Minibinder edits against a DnaT-like ssDNA-binding protein

The starting design is a 63-residue minibinder that lays its second and third helices across loops of the target, a DnaT-like ssDNA-binding protein from Marispirochaeta aestuarii. All structures and outcomes here are computed predictions, untested by experiment.

Target sequence: MTEGSEAASSAYPAETGKIFIVEDGSGVPGATSYLSILQADEYHGPRLNSVWINAQPAEKEKALIEASRYLEEEFGHKWVGFRRSCYQGLGWPRYGARNGLGERIEGIPRGVLRAAAEAALGILRGKNFPWAETARFIQPYIEKY

Starting binder sequence: MLEELKKIHERAKRGEVSEEELEDFRRRAQKKLESMPPEEADKTSWELGKILEKVQKEIDKHR

Co-folded model of the target and the binder:
Amino acid sequence: MTEGSEAASSAYPAETGKIFIVEDGSGVPGATSYLSILQADEYHGPRLNSVWINAQPAEKEKALIEASRYLEEEFGHKWVGFRRSCYQGLGWPRYGARNGLGERIEGIPRGVLRAAAEAALGILRGKNFPWAETARFIQPYIEKY
Amino acid sequence: MLEELKKIHERAKRGEVSEEELEDFRRRAQKKLESMPPEEADKTSWELGKILEKVQKEIDKHR
């Protein structure tokens, strides 16, 4: 069965403005999510997050879009460095970001991906999720003022 | 543009730089970086970022 490739990658609002568009680290124009469903499943599966594991693909996509929007609303004006393109839908990837070893950060930092995955789970759980703790994963990647 | 930011930094130490001026610089820098080769843009962005942080701290101190 080779049909798995058409998995529900975009459920709402479906048509002209594809709402679920994954940033893969290349600076994807109009991206709306830091994670694919597969990436989020790979994060949550080993952690046994059953709410995520049992959610429908459309629910997962919505949660990932909402999580990514939350990160941009809360931190988008503080990301270190500069966007690589004015067309990218999300704040990452960036120019001028370095890790603790002084190495250039390619694509999307792991902490940003983790924050998006945790925020998306929180959205599915209905907002009792401790958002402040999730924000800790992004602290190395925001400007300190 | 790095030299311009250094001058902005000196003015910021004297309380002469507003949030609006810094945002204008960021916008102009963003457009210029997009026209550079990626390797040069990354190096320049990193250097700018170090100074931008200092400028913001000066602006906050004088507010």
């Amino acid at each position: 069965m080779t049909e798995g490739s058409e998995a529900a990658s975009s459920a709402y609002p479906a048509e002209t403005g594809k709402i679920f568009i994954v940033e893969d680290g290349s600076g994807v124009p109009g991206a709306t999510s830091y994670l694919s469903i597969l990436q989020a499943d790979e994060y949550h599966g080993p952690r046994l997050n059953s709410v995520w594991i049992n959610a429908q693909p459309a629910e997962k996509e919505k949660a990932l879009i909402e999580a990514s929007r939350y990160l941009e609303e809360e931190f988008g004006h503080k990301w270190v460095g500069f966007r690589r393109s004015c067309y990218q839908g999300l704040g990452w990837p960036r120019y001028g970001a370095r890790n603790g070893l002084g190495e250039r950060i390619e694509g999307i930092p792991r902490g940003v991906l983790r924050a998006a995955a945790e925020a998306a789970l929180g959205i599915l759980r209905g907002k009792n999720f401790p958002w402040a703790e999730t924000a800790r994963f992004i602290q190395p990647y925001i400007e300190k003022y | 543009m790095l030299e311009e930011l250094k001058k902005i930094h000196e003015r910021a130490k004297r309380g002469e730089v507003s949030e609006e001026e810094l945002e204008d610089f960021r916008r102009r820098a963003q457009k210029k970086l997009e026209s550079m080769p990626p390797e040069e843009a990354d190096k320049t962005s990193w250097e700018l970022g170090k100074i931008l942080e200092k400028v913001q701290k000066e602006i906050d101190k004088h507010r």

On helix 2, Ala29, Gln30 and Leu33 lie against the target's Phe82, Glu34 reaches target Ser85 and Cys86, and Arg26 pairs with target Glu143. On helix 3, Ser45, Leu48 and Leu52 also meet Phe82, while Ala41 and Ser45 touch target Tyr95. Asp42 and Trp46 face the target's Gly96 and Arg98, and Gln56 rests on its Tyr145. Each mutant is made from, and compared with, the best design so far, called the template.

Mutant 1. Glu53→Ala is built from the template and is predicted to bind neither more strongly nor more weakly. Glu53, on helix 3, only grazes the target's Lys144 and Tyr145, and alanine makes no lasting contact, so there seems little to lose. The binder's Arg26 also gives up its salt bridge to target Glu143, at no apparent cost.

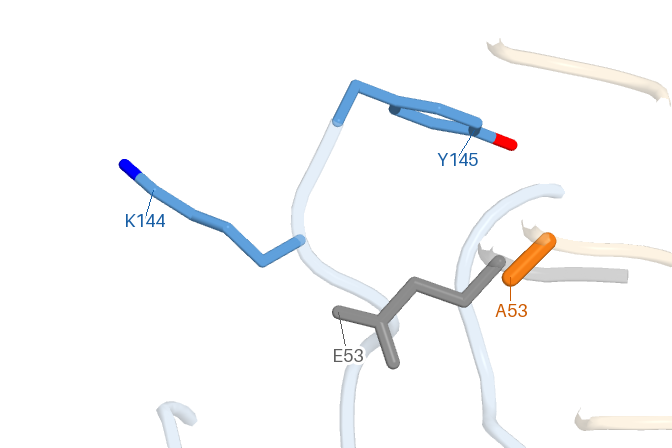
Glu53→Ala near target Lys144 and Tyr145, with the old side chain gray, the new one orange and target residues blue. Dashes in these pictures mark polar contacts in a single prediction; the description keeps to bonds found in a majority of the models.

Mutant 2. Ala41→Leu greatly weakens predicted binding. Alanine's methyl group sits against the target's Tyr95, and with leucine the binder has no reliable placement. The gap beside the ring is probably too narrow for a larger side chain.

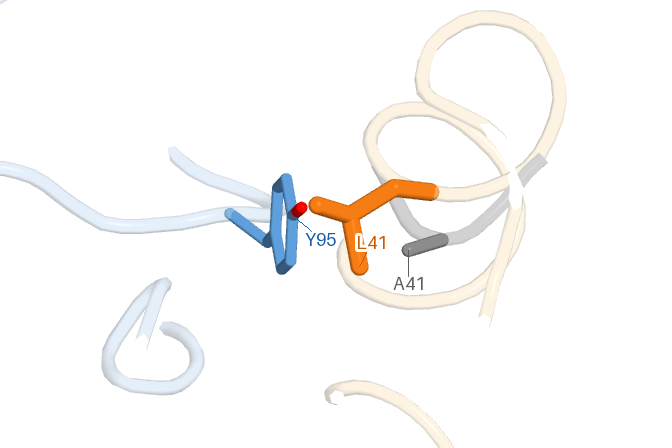
Ala41→Leu overlaid on the template's pose, beside target Tyr95.

Mutant 3. Leu33→Lys/Leu52→Val behaves as a severely compromised binder in the prediction. Both leucines contact the target's Phe82, from different helices, and the mutant has no convincing docked position. Burying a lysine charge beside the ring could be costly, but the effects of the two edits cannot be separated.

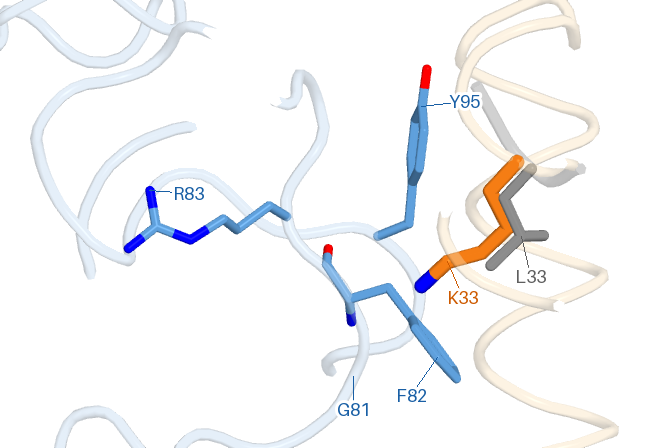
Leu33→Lys overlaid on the template's pose, near target Phe82, Arg83 and Tyr95.

Mutant 4. Versus the template, Gln30→Leu/Ser45→Tyr is expected to bind far worse. Gln30 touches the target's Phe82 and hydrogen-bonds to its Arg83 backbone, a bond that leucine's side chain cannot make. Tyrosine brings a large ring to where serine fits against target Phe82 and Tyr95. Either change might explain why the pose becomes uncertain.

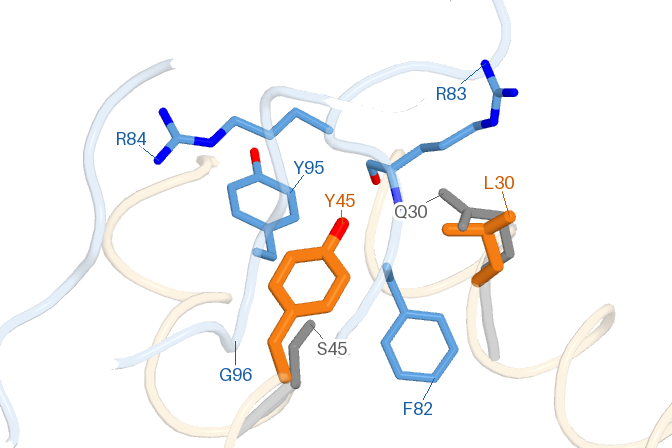
Gln30→Leu/Ser45→Tyr overlaid on the template's pose, near target Phe82, Arg83 and Tyr95.

Mutant 5. The model estimates that Leu33→Asn/Glu34→Met sharply diminishes binding, and it finds no dependable pose. Asparagine puts a polar amide where leucine covers the target's Phe82. Methionine removes the carboxylate of Glu34, which lies along target Ser85 and Cys86 and hydrogen-bonds to the Cys86 backbone. Both losses plausibly contribute.

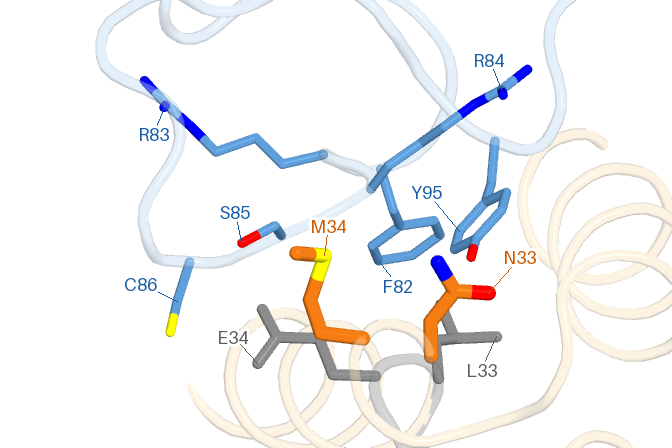
Leu33→Asn/Glu34→Met overlaid on the template's pose, near target Phe82, Ser85 and Cys86.

Mutant 6. With Asp42→Phe installed, the design is predicted to be a far inferior binder. Asp42 forms salt bridges with the target's Arg98 and Arg104 and a hydrogen bond to its Gly96 backbone. A bulky, uncharged ring can replace none of these, which likely explains why the binder no longer settles on the site.

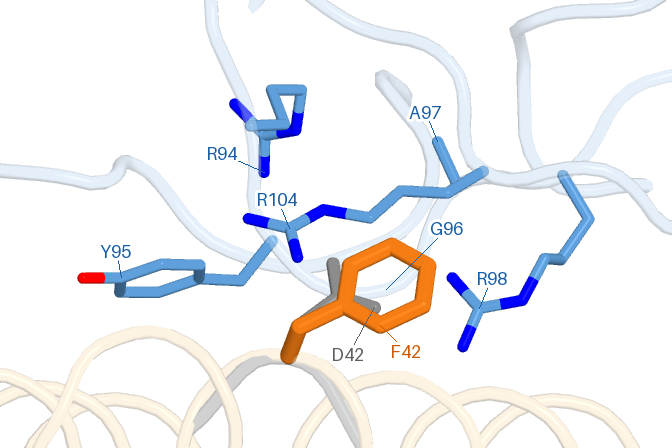
Asp42→Phe overlaid on the template's pose, near target Gly96, Arg98 and Arg104.

Mutant 7. Built from the template, Arg26→Leu is much the weaker binder in the model, and its placement is unreliable. Leucine cannot keep arginine's salt bridge to the target's Glu143. However, mutant 1 loses that bridge harmlessly, so the contacts do not fully explain this result.

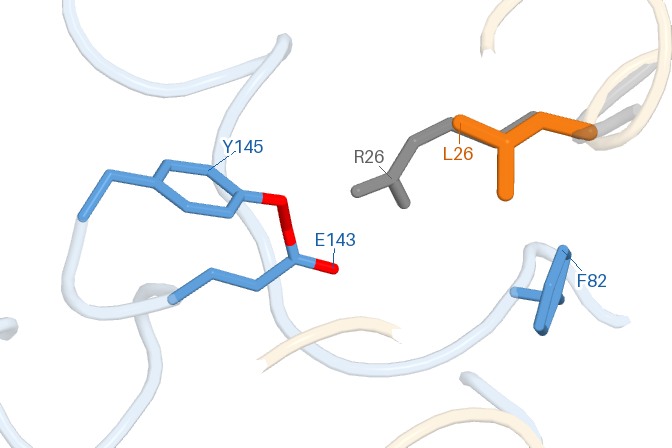
Arg26→Leu overlaid on the template's pose, near target Phe82, Glu143 and Tyr145.

Mutant 8. Ser45→Met strongly weakens computed binding and leaves the pose in doubt. Methionine often suits aromatic neighbors, but serine already touches the target's Phe82 and Tyr95, so a longer side chain probably has nowhere to go.

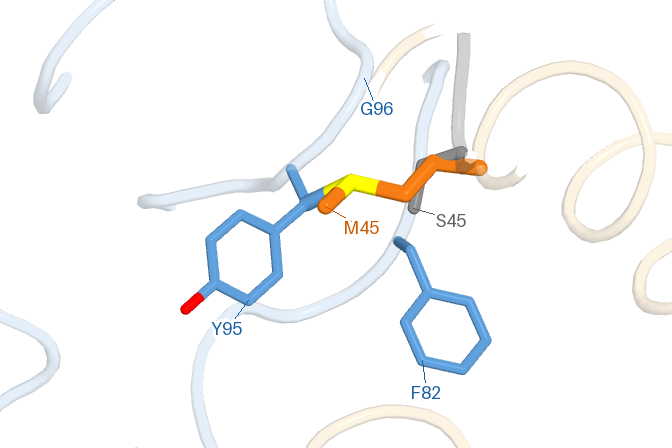
Ser45→Met beside target Phe82, Tyr95 and Gly96.

Mutant 9. Glu34→Phe/Ala41→Phe is modelled as a badly compromised binder, without a trustworthy pose. One ring replaces the glutamate that bonds to the target's Cys86 backbone, and the other replaces the methyl against its Tyr95. Crowding at position 41 would agree with mutant 2, though this pair does not isolate it.

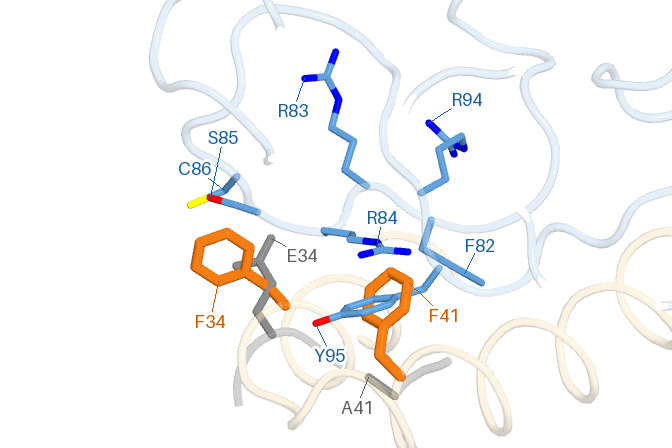
Glu34→Phe/Ala41→Phe overlaid on the template's pose, near target Ser85, Cys86 and Tyr95.

Mutant 10. Compared with the template, Leu33→Trp is predicted to bind much worse. Leucine's contact with the target's Phe82 gives way to an ill-defined interface. Tryptophan is also hydrophobic, so its size and flat shape are the likelier problem.

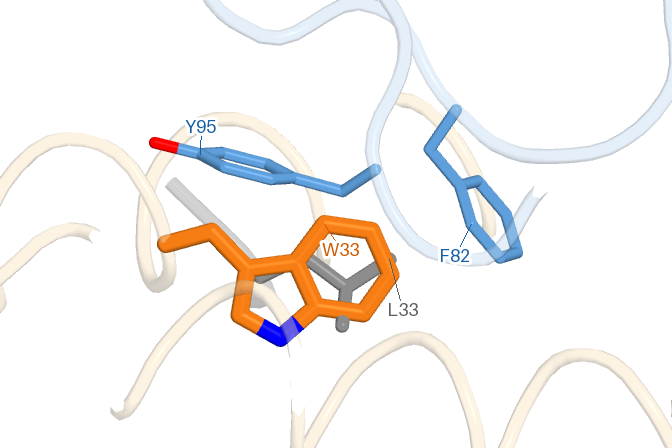
Leu33→Trp beside target Phe82 and Tyr95.

Mutant 11. The model estimates that Glu53→Asn leaves binding about unchanged. Where glutamate only brushes the target's Lys144 and Tyr145, asparagine touches and hydrogen-bonds to its Glu143. A bond at the edge of the site may do little more than replace one to water. The starting design remains the template.

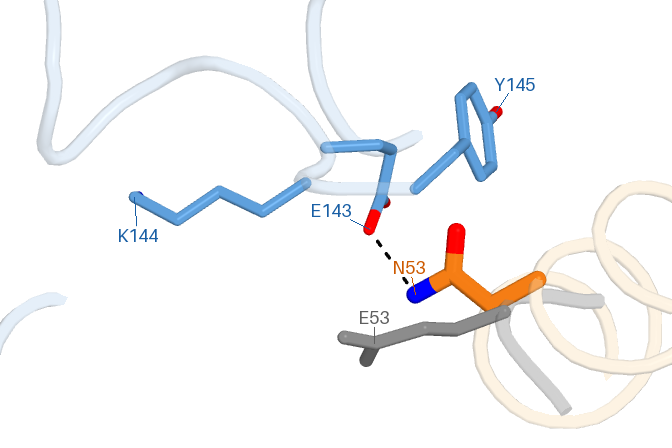
Glu53→Asn near target Glu143, Lys144 and Tyr145.

Mutant 12. With Leu52→Lys installed, the design is expected to be a superior binder. Position 52 trades contact with the target's Phe82 for a salt bridge to its Glu143. The binder's Arg26 leaves Glu143 to lie against Phe82, and Gln30 gains side-on packing with target Arg83. Lysine's reach and charge appear to suit this spot between a ring and an acid. This mutant becomes the template.

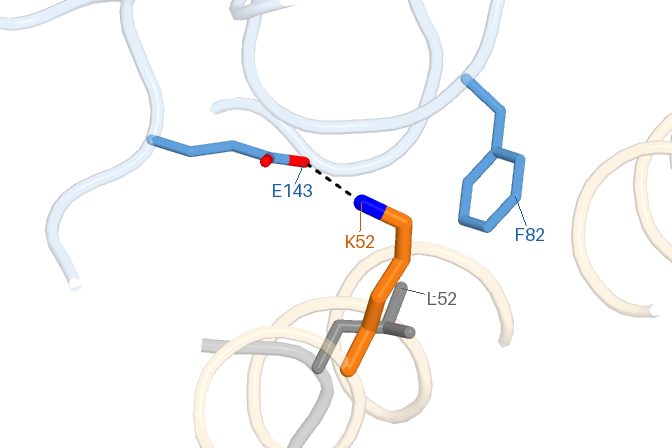
Leu52→Lys near target Phe82 and Glu143.

Mutant 13. Made from the new template, Glu39→Lys is by far the weaker binder in the prediction. Glu39, early in helix 3, only skims the target's Arg104, and lysine holds no steady contact. Repulsion from that arginine is a plausible cause, since charge can matter without close contact.

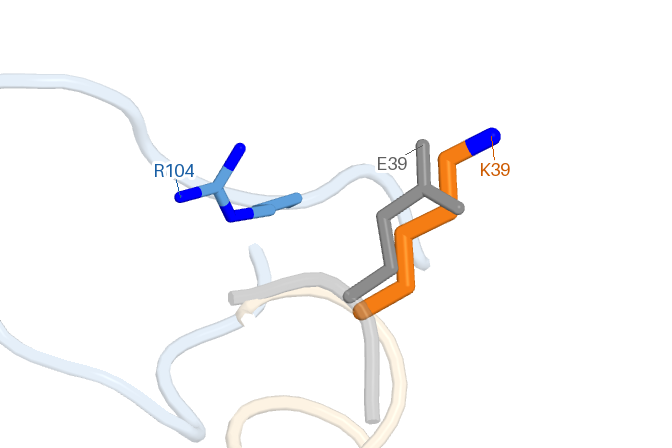
Glu39→Lys near target Arg104.

Mutant 14. Trp46→Tyr improves predicted binding. Tyrosine lies on the target's Gly96 and Arg98 just as tryptophan does, and the binder's Glu53 now rests against target Glu143. The smaller ring may fit this loop more comfortably, though the contacts offer no clear explanation. The edit joins Lys52 in the template.

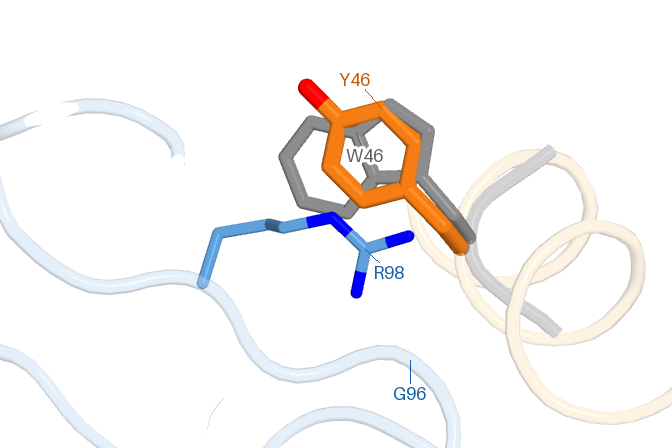
Trp46→Tyr against target Gly96 and Arg98.

Mutant 15. Ser45→Thr behaves as a heavily compromised binder in the model, with no secure pose. Threonine keeps the hydroxyl and adds only a methyl, suggesting that the space by the target's Phe82 and Tyr95 is very tight. Its branching may also sit poorly in helix 3.

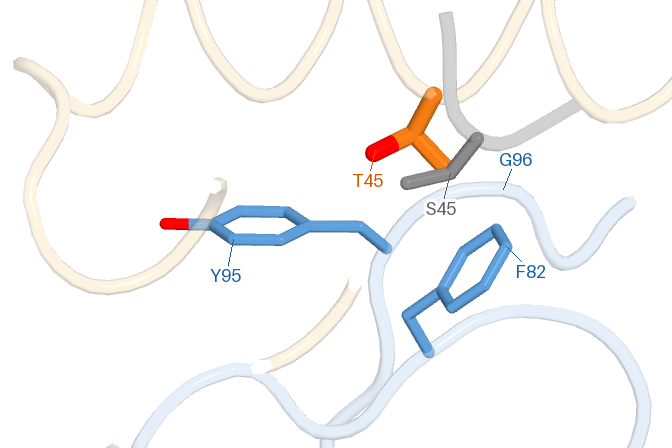
Ser45→Thr beside target Phe82, Tyr95 and Gly96.

Mutant 16. Versus the template, Glu53→Met is computed to bind worse. In this template, Glu53 touches the target's Glu143 and hydrogen-bonds to its Lys144 backbone, whereas methionine merely leans on Lys144. Losing that bond may explain the drop. The harmless alanine and asparagine edits were made when Glu53 was hardly engaged.

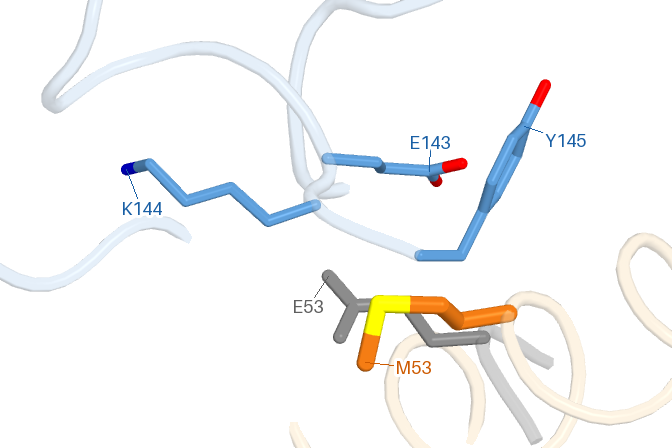
Glu53→Met near target Glu143, Lys144 and Tyr145.

Mutant 17. The model estimates that Leu33→Ile/Glu39→Asp boosts binding. Isoleucine keeps the contact with the target's Phe82 and also reaches its Tyr95, while aspartate turns a glancing contact with target Arg104 into a salt bridge. Elsewhere on the binder, Gln30 packs against Phe82 as Arg26 leaves it, and Lys43 comes close to the like-charged Arg104. Closer packing and better charge pairing could both help, but neither edit is tested alone. Both enter the template.

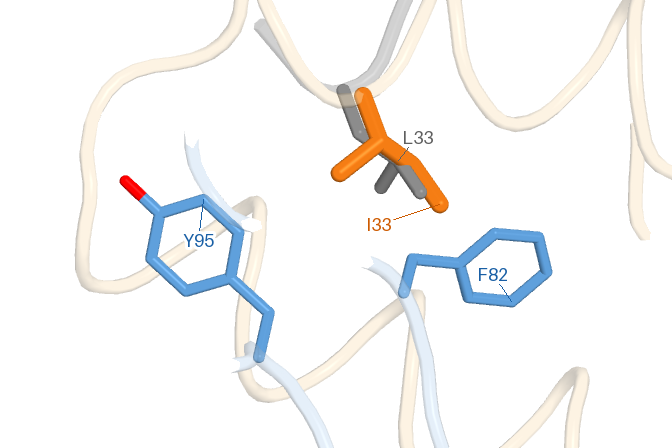
Leu33→Ile beside target Phe82 and Tyr95.

Mutant 18. With Ser45→Asp installed, the design is predicted to be a markedly inferior binder that docks unreliably. Aspartate is larger than serine and brings a charge against the target's Phe82 and Tyr95. Lack of room would account for every replacement tried here, with charge burial a possible extra cost.

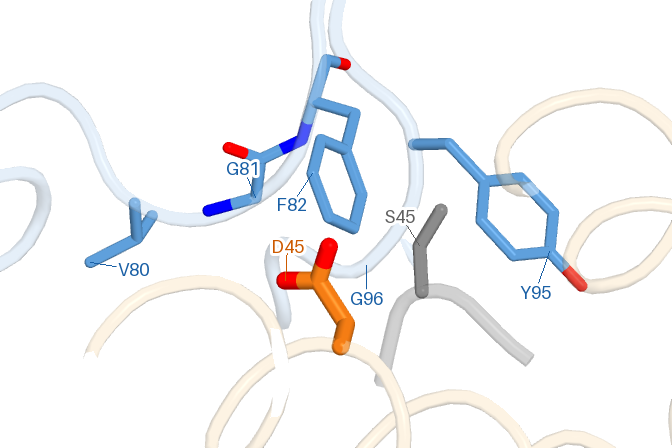
Ser45→Asp near target Phe82, Tyr95 and Gly96.

The best design overall is mutant 17, carrying Leu33→Ile/Glu39→Asp/Trp46→Tyr/Leu52→Lys. It is predicted to bind far better than the starting design, and its interface is modelled with confidence.

Final binder sequence: MLEELKKIHERAKRGEVSEEELEDFRRRAQKKIESMPPDEADKTSYELGKIKEKVQKEIDKHR

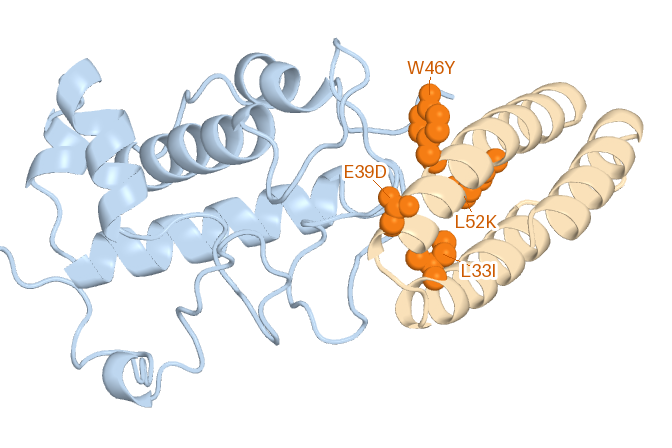
The whole final complex, with the target pale blue, the binder pale orange and side chains that differ from the start as orange spheres.

The predictions favor a close fit around the target's Phe82 and Tyr95. On the binder, that means a medium-sized aliphatic residue at 33, small alanine and serine at 41 and 45, and support from Ala29 and Leu48. Gln30 and Glu34 supply hydrogen bonds to the target backbone at Arg83 and Cys86, and in the final design Glu34 also forms a salt bridge with Arg83.

Around this core, the predictions favor matched charges: acids at binder positions 39 and 42 for the target's Arg104 and Arg98 patch, and lysine at 52 for its Glu143. Tyrosine is preferred to tryptophan at 46, and Arg26 and Glu53 are best retained. They disfavor added bulk at 41 or 45, tryptophan at 33, a positive charge at 39, and hydrophobic replacements for the charged residues at 26, 42 and, once it is engaged, 53.